The starting design is a 66-residue helical minibinder that lays its first two helices, and the loop between them, against endoribonuclease YbeY from Gammaproteobacteria. All structures and binding outcomes here are computed predictions, untested by experiment.

Target sequence: MTATIELNDACPSHWAPDFDFCLRVLTTACQAVGLNRDVTVSLRFVDAEESLALNSTWREKNASTNVLSFRAEWPEELKDNLTSEPLGDIVICPIVVEAEAREQLKNLEDHWAHMLVHGFYHLIGYNHVTESESATMEALETECLKKLGISNPYLLV

Starting binder sequence: NLSIETIREIIVEAFRKQLAKRPKGAIPPVMLRAARETLRNAGATEQQVEDAIDELLALREEHKNQ

Modelled complex:
């Protein structure tokens, strides 16, 4: 099974990991949850203004955010016509990710990996609305990051 | 087996649902590629593919003006 990424970097003023890094992280996340099919993800890096606009409209928040996920929900009756299922879009704001890594004293690449995994698990239907959902999603994220050699991001608090 | 016309209708409806969930002007790029592939794999001619894509792009423009 294979993950495919369509990457668009609309925030070139701030560092973001390259395609190979993103592909490695998302492929690991895909394998960790045992997906049985090939999938495609659109990955877009956006500036703070675009992040604010998306977050205000979509999540009813008036602030930039680190990652947003938009599920494609491709019609079931058409999935057999595709070699790769379109899962949806992950939108990440490098400015926010960088600020968070600094504030939380985290390695920037490790924090990016966490944001990519977080966004991916939202695309496949995991959520963090309730405390139980948060615990489940955090456990999956931690397990995936461990396979990447990254420490549990939730232990420092 | 679904006809090309029916497949196109299903894709258009899926696009409408996703555009309603997104900010104005946001196009679901992964869905455009899936639309092309689905129609081609179902045997659509290149003209039928282009006509369907033109309809999806027109939906995006309509959404932008709302």
């Amino acid at each position: 099974m294979t993950a495919t990424i369509e990457l668009n970097d609309a925030c070139p003023s701030h560092w973001a990991p390259d395609f190979d890094f993103c592909l490695r992280v998302l492929t690991t996340a895909c394998q960790a949850v045992g997906l049985n099919r090939d999938v495609t993800v659109s990955l877009r890096f956006v500036d703070a203004e675009e992040s604010l606009a998306l977050n205000s409209t979509w999540r009813e928040k008036n602030a930039s955010t680190n990652v947003l996920s938009f599920r494609a929900e491709w019609p079931e009756e058409l999935k057999d016509n595709l070699t790769s299922e379109p899962l949806g879009d992950i939108v990440i704001c490098p400015i926010v990710v960088e600020a968070e890594a600094r504030e939380q004293l985290k390695n920037l690449e490790d924090h990016w990996a966490h944001m990519l995994v977080h966004g991916f698990y939202h695309l496949i239907g995991y959520n963090h609305v309730t405390e139980s959902e948060s615990a489940t999603m955090e456990a999956l994220e931690t397990e995936c990051l461990k396979k990447l050699g990254i420490s549990n991001p939730y232990l420092l608090v | 087996n679904l006809s090309i016309e029916t497949i196109r209708e299903i894709i258009v409806e899926a696009f409408r649902k996703q555009l309603a969930k997104r900010p104005k002007g946001a196009i679901p790029p992964v869905m455009l590629r899936a639309a092309r592939e689905t129609l081609r794999n179902a045997g659509a001619t290149e003209q039928q593919v282009e006509d369907a894509i033109d309809e999806l792009l027109a939906l995006r423009e309509e959404h932008k003006n709302q």

On helix 1, binder I7, I10, I11 and A14 cover a largely hydrophobic patch formed by target W74, P75 and L78. Binder K21 and R22 form salt bridges with target E73 and D89, respectively. Helix 2 runs from the target's strands, where binder V30 sits, to target N81, L82 and T83.

## Variant 1: R22Q

What happens when R22Q replaces an arginine in the binder's loop with glutamine?

Result: Predicted binding is essentially unchanged, and the starting design stays. Glutamine still rests against target F70, and a hydrogen bond to target D89 replaces the salt bridge. A neutral polar partner for D89 therefore seems sufficient here.

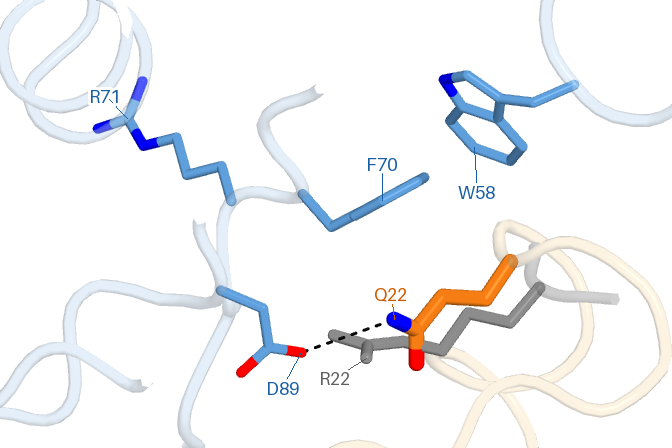
R22Q near target W58, F70, R71 and D89, with the old side chain in gray, the new one in orange and target residues in blue. Throughout, dashed lines are the polar contacts of just the one model drawn; some don't hold up in repeat predictions, and the text doesn't count them.

## Variant 2: R33V

How does the design fare with R33V, which puts a small hydrophobic residue on helix 2?

Result: It ranks higher and becomes the best design so far. Valine gives up the salt bridge to target E6 but still touches that residue. Nearby, binder P29 and V30 gain contact with target D89, and V30 also forms a backbone hydrogen bond to it. The shorter side chain may let this end of the helix settle against the strands, outweighing the lost charge pair.

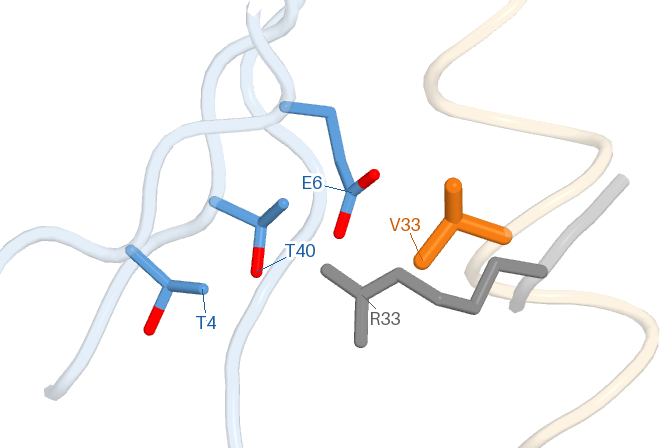
R33V beside target T4, E6 and T40.

## Variant 3: T38M

Farther along helix 2, what is the effect of T38M?

Result: Predicted binding is sharply reduced, so threonine stays. Methionine keeps threonine's contacts with target L78 and N81 and also reaches W74 and L82. However, binder I11 loses target L78, and binder A34 loses target L82. The longer side chain probably wedges into space its neighbours already use.

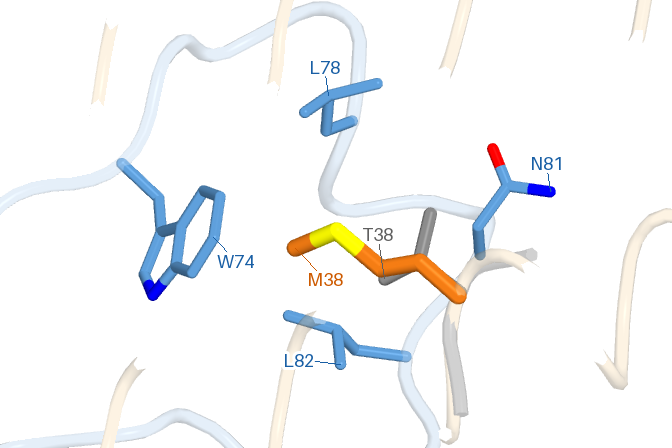
T38M among target W74, L78, N81 and L82.

## Variant 4: I10V

Does trimming a carbon from a helix 1 side chain, through I10V, matter?

Result: The variant ranks about the same and is not kept. Valine preserves isoleucine's contacts with target P75 and L78 and also touches target E77. Either branched hydrophobic residue appears able to cover this spot.

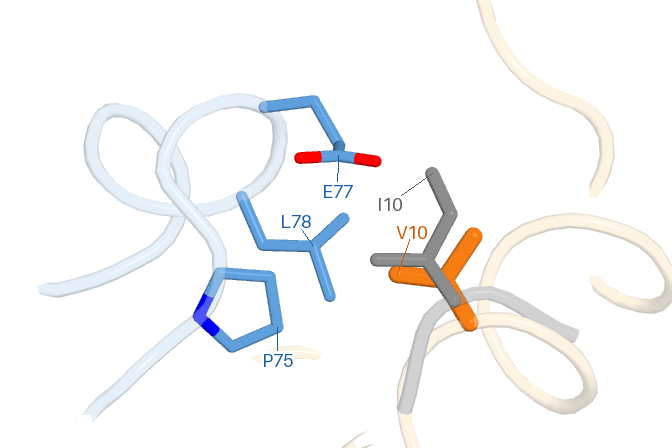
I10V next to target P75, E77 and L78.

## Variant 5: P29R

What does P29R do at the start of helix 2?

Result: The mutation is predicted to strengthen binding and joins R33V in the best design so far. Proline simply lay against target D89, whereas arginine hydrogen-bonds to it through the binder's backbone. The new side chain also meets target R44, although both are positive. Since proline lacks a backbone NH, freeing that donor is a likelier explanation than adding charge.

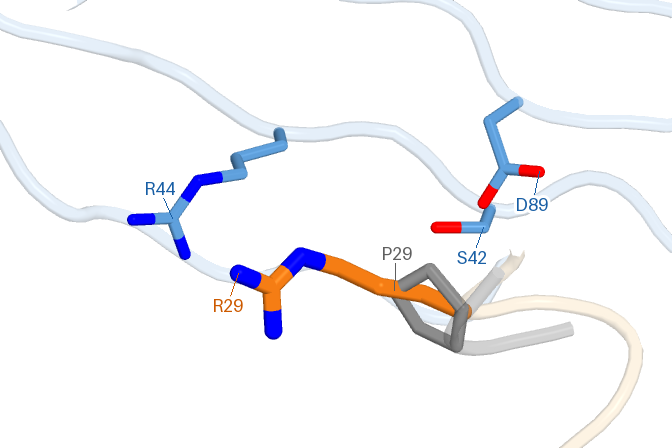
P29R with target S42, R44 and D89.

## Variant 6: R29W and M31Y

How do two aromatic residues on helix 2, introduced by R29W and M31Y, compare?

Result: Together they leave predicted binding about level, and neither is carried forward. Tryptophan retains both the contact with target R44 and the backbone bond to target D89. Tyrosine keeps methionine's contact with target W74, adds A72, and bonds to the backbone of target E73, while binder Q18 loses its own bond there. Gains and losses may cancel, but the two mutations cannot be judged separately.

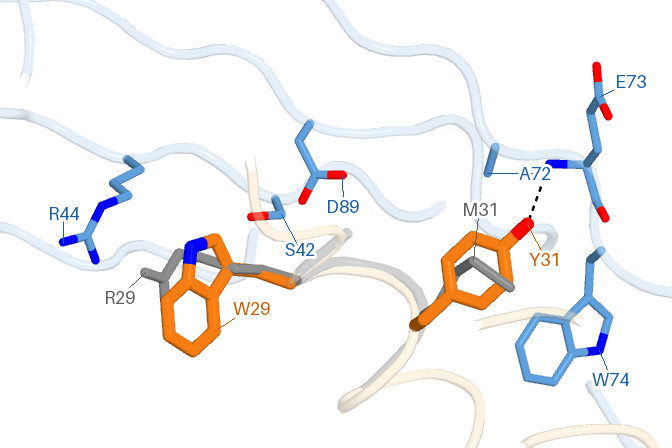
R29W and M31Y with target S42, R44, A72, E73, W74 and D89.

## Variant 7: I27L and R60Y

What follows from pairing I27L in the loop with R60Y on helix 3?

Result: Predicted binding is improved, and both mutations enter the best design so far. Binder residue 27 only grazes target D89 before and after, and residue 60 has no lasting contact with the target in either form. The contacts do not explain the gain, and neither mutation can be credited alone.

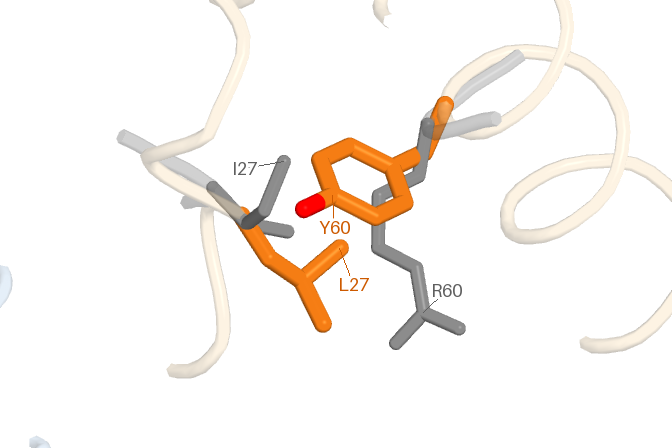
I27L and R60Y, with no target residue near enough to be drawn.

## Variant 8: A34I

What happens when A34I enlarges a small side chain in the middle of helix 2?

Result: The ranking hardly moves, and alanine stays. Isoleucine keeps target W74 and P86 but exchanges L82 for T40. Binder E37 and T38 also lose some of their contacts, so the extra hydrophobic bulk seems to fit at a cost farther along the helix.

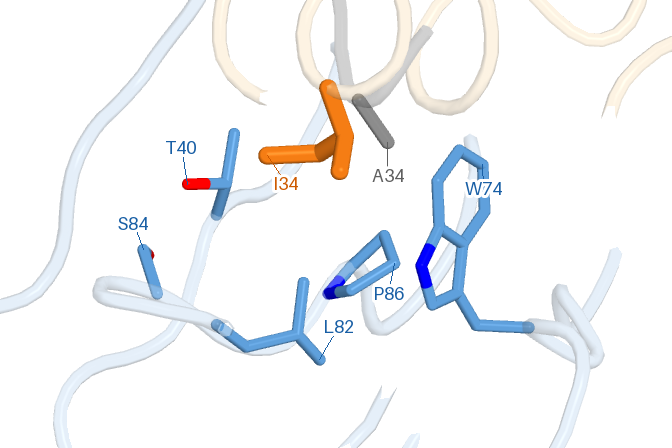
A34I among target T40, W74, L82, S84 and P86.

## Variant 9: I10V

How does I10V behave now that the binder also carries P29R, I27L and R60Y?

Result: Predicted binding is again unchanged, and isoleucine is retained. Both residues touch target P75, E77 and L78, which supports the view that isoleucine's extra carbon contributes little.

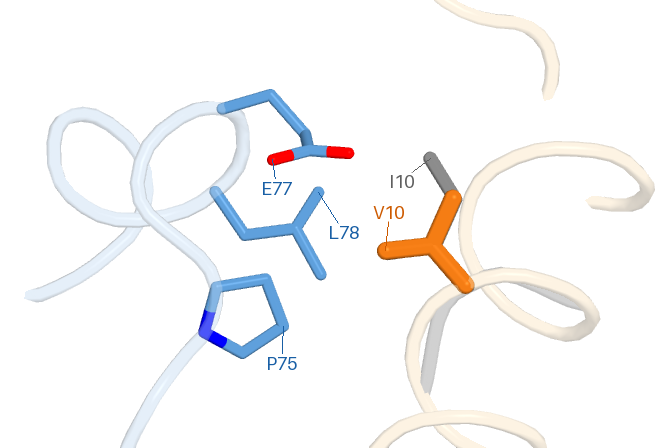
I10V in the updated binder, beside target P75, E77 and L78.

## Variant 10: Q18Y

Late in helix 1, what is the effect of Q18Y?

Result: This variant ranks far lower and is dropped. Glutamine hydrogen-bonds to the backbone of target R71 and E73. Tyrosine instead leans on target R71 and A72 and bonds to D89, while binder R22 loses its bond to the backbone of target F70. A slim amide can both donate and accept hydrogen bonds along an exposed backbone, and the rigid ring probably cannot match that geometry.

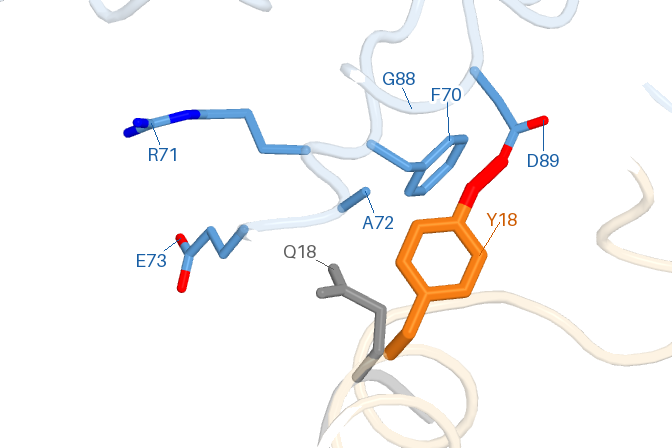
Q18Y alongside target F70, R71, A72, E73 and D89.

## Variant 11: A34D

How does helix 2 respond to the negative charge of A34D?

Result: The mutation is predicted to weaken binding and is not kept. Aspartate touches the same target residues as alanine, namely W74, L82 and P86. The likely cost is stripping water from a carboxylate among nonpolar neighbours. Because the larger isoleucine is tolerated, polarity fits the outcome better than size does.

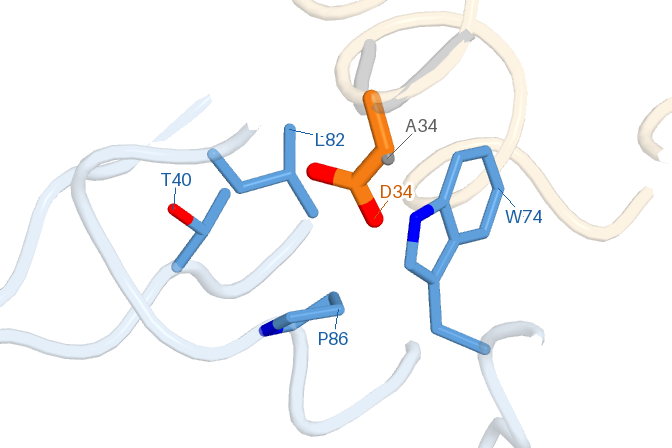
A34D facing target T40, W74, L82 and P86.

## Variant 12: A26L and P28E

What do A26L and P28E do together in the loop?

Result: The pair ranks lower and is set aside. Leucine contacts target F70 as alanine did, and glutamate, like proline before it, only skims the target. Although a few contacts appear elsewhere, binder Q18 loses its bonds to the backbone of target R71 and E73, and binder R22 shifts its backbone partner from target F70 to R71. The loop may have changed shape, with either mutation or both responsible.

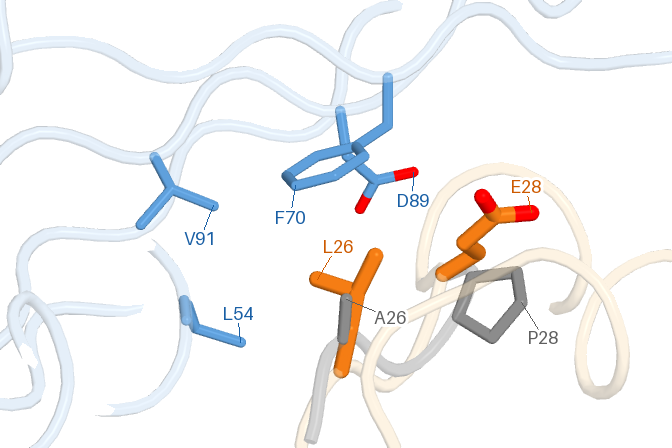
A26L and P28E near target L54, F70, D89 and V91.

## Variant 13: P28R

What if that loop proline alone is changed, through P28R?

Result: Predicted binding falls steeply, so proline stays. Where proline only brushed target D89, arginine lies on target F70 and bonds to the backbone of R71. Binder Q18 loses its bond to that same backbone, and binder R22 loses its hold on target F70. Arginine appears to displace these established partners, and losing proline's rigidity may add to the cost.

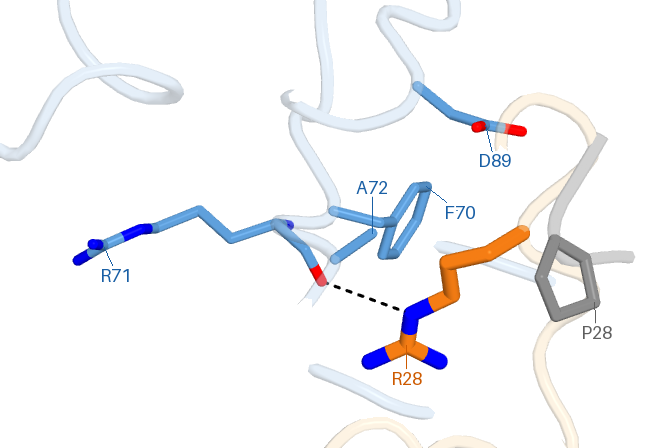
P28R with target F70, R71, A72 and D89.

## Variant 14: R29A and E37G

How does the design fare when R29A and E37G remove two charged side chains from helix 2?

Result: It ranks about level, leaving the best design so far as it is. Alanine loses the contact with target R44 but keeps the backbone bond to target D89, consistent with the backbone being what matters at binder position 29. Glycine gives up glutamate's contact with target L82 and its hydrogen bonds to T83. Those interactions look dispensable, although one mutation could be masking the other.

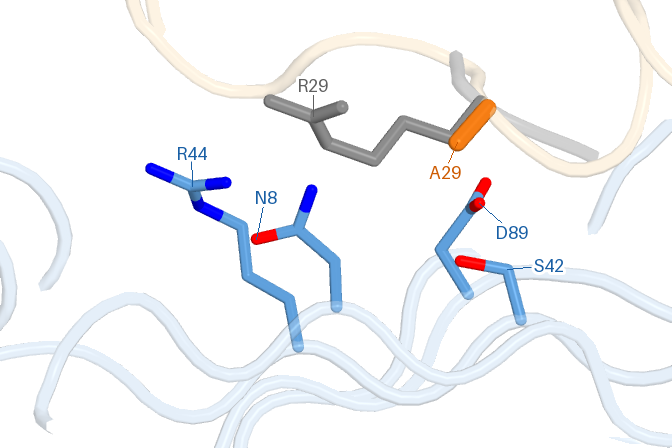
R29A near target N8, S42, R44 and D89.

## Variant 15: I11Y

What comes of placing an aromatic ring on helix 1 with I11Y?

Result: There is no clear change in predicted binding, and isoleucine remains. Tyrosine covers the same target residues, W74 and L78, while binder T38 loses touch with L78. The site seems to accept a ring without rewarding it.

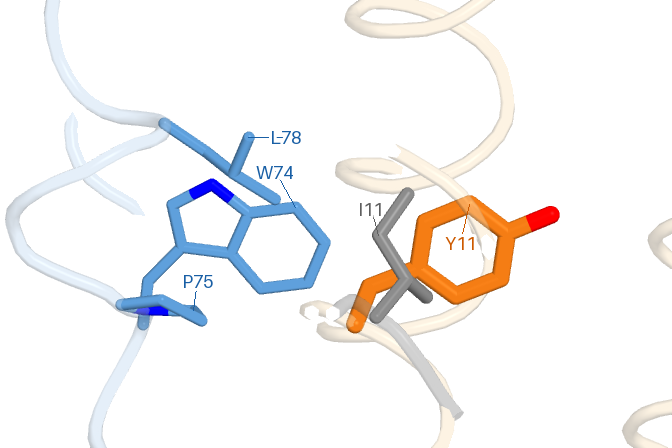
I11Y against target W74, P75 and L78.

## Variant 16: G25W

What happens when G25W replaces the loop's glycine with tryptophan?

Result: Predicted binding is reduced, and glycine stays. Glycine hardly reaches target L54, whereas tryptophan rests on both A53 and L54. Added contact does not explain the decline. One possibility is that the loop needs a backbone shape that glycine adopts more easily.

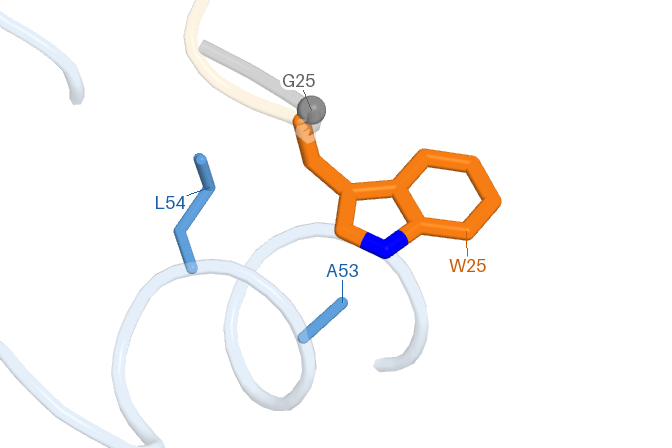
G25W beside target A53 and L54.

## What the predictions favor

The best design overall is variant 7, which carries I27L, P29R, R33V and R60Y. It ranks far higher than the start, and its interface is predicted with confidence.

Final binder sequence: NLSIETIREIIVEAFRKQLAKRPKGALPRVMLVAARETLRNAGATEQQVEDAIDELLALYEEHKNQ

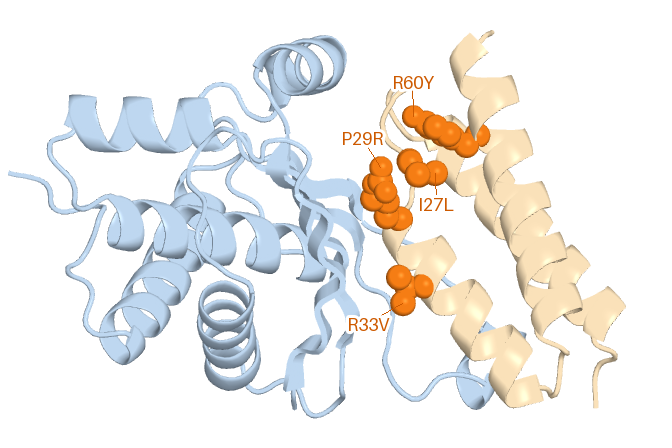
The final complex, with the target in pale blue, the binder in pale orange and the side chains that differ from the start as orange spheres.

The predictions favor hydrophobic cover for target W74, P75, L78, L82 and P86, supplied by binder I7, I10, I11, A14, V30, M31 and A34. Valine at position 10, tyrosine at 11 and isoleucine at 34 are each tolerated without gain. Position 34 is best kept nonpolar, and position 38 does much better with compact threonine than with methionine.

They also favor hydrogen bonds to the target's backbone from F70 to E73, with glutamine at binder position 18. Binder position 22 suits a long polar residue, arginine or glutamine, that reaches target D89. At the start of helix 2, binder residues 29 and 30 bond to D89 through their backbone, an arrangement that goes with a non-proline residue at 29 and valine at 33. Binder L27 and Y60 are favored as a pair, for reasons the contacts leave open.

In the binder's loop, the predictions favor keeping G25 and P28, and give no reason to enlarge A26. The main thing to avoid is a large side chain at position 18, 28 or 38 that makes new contacts at its neighbours' expense.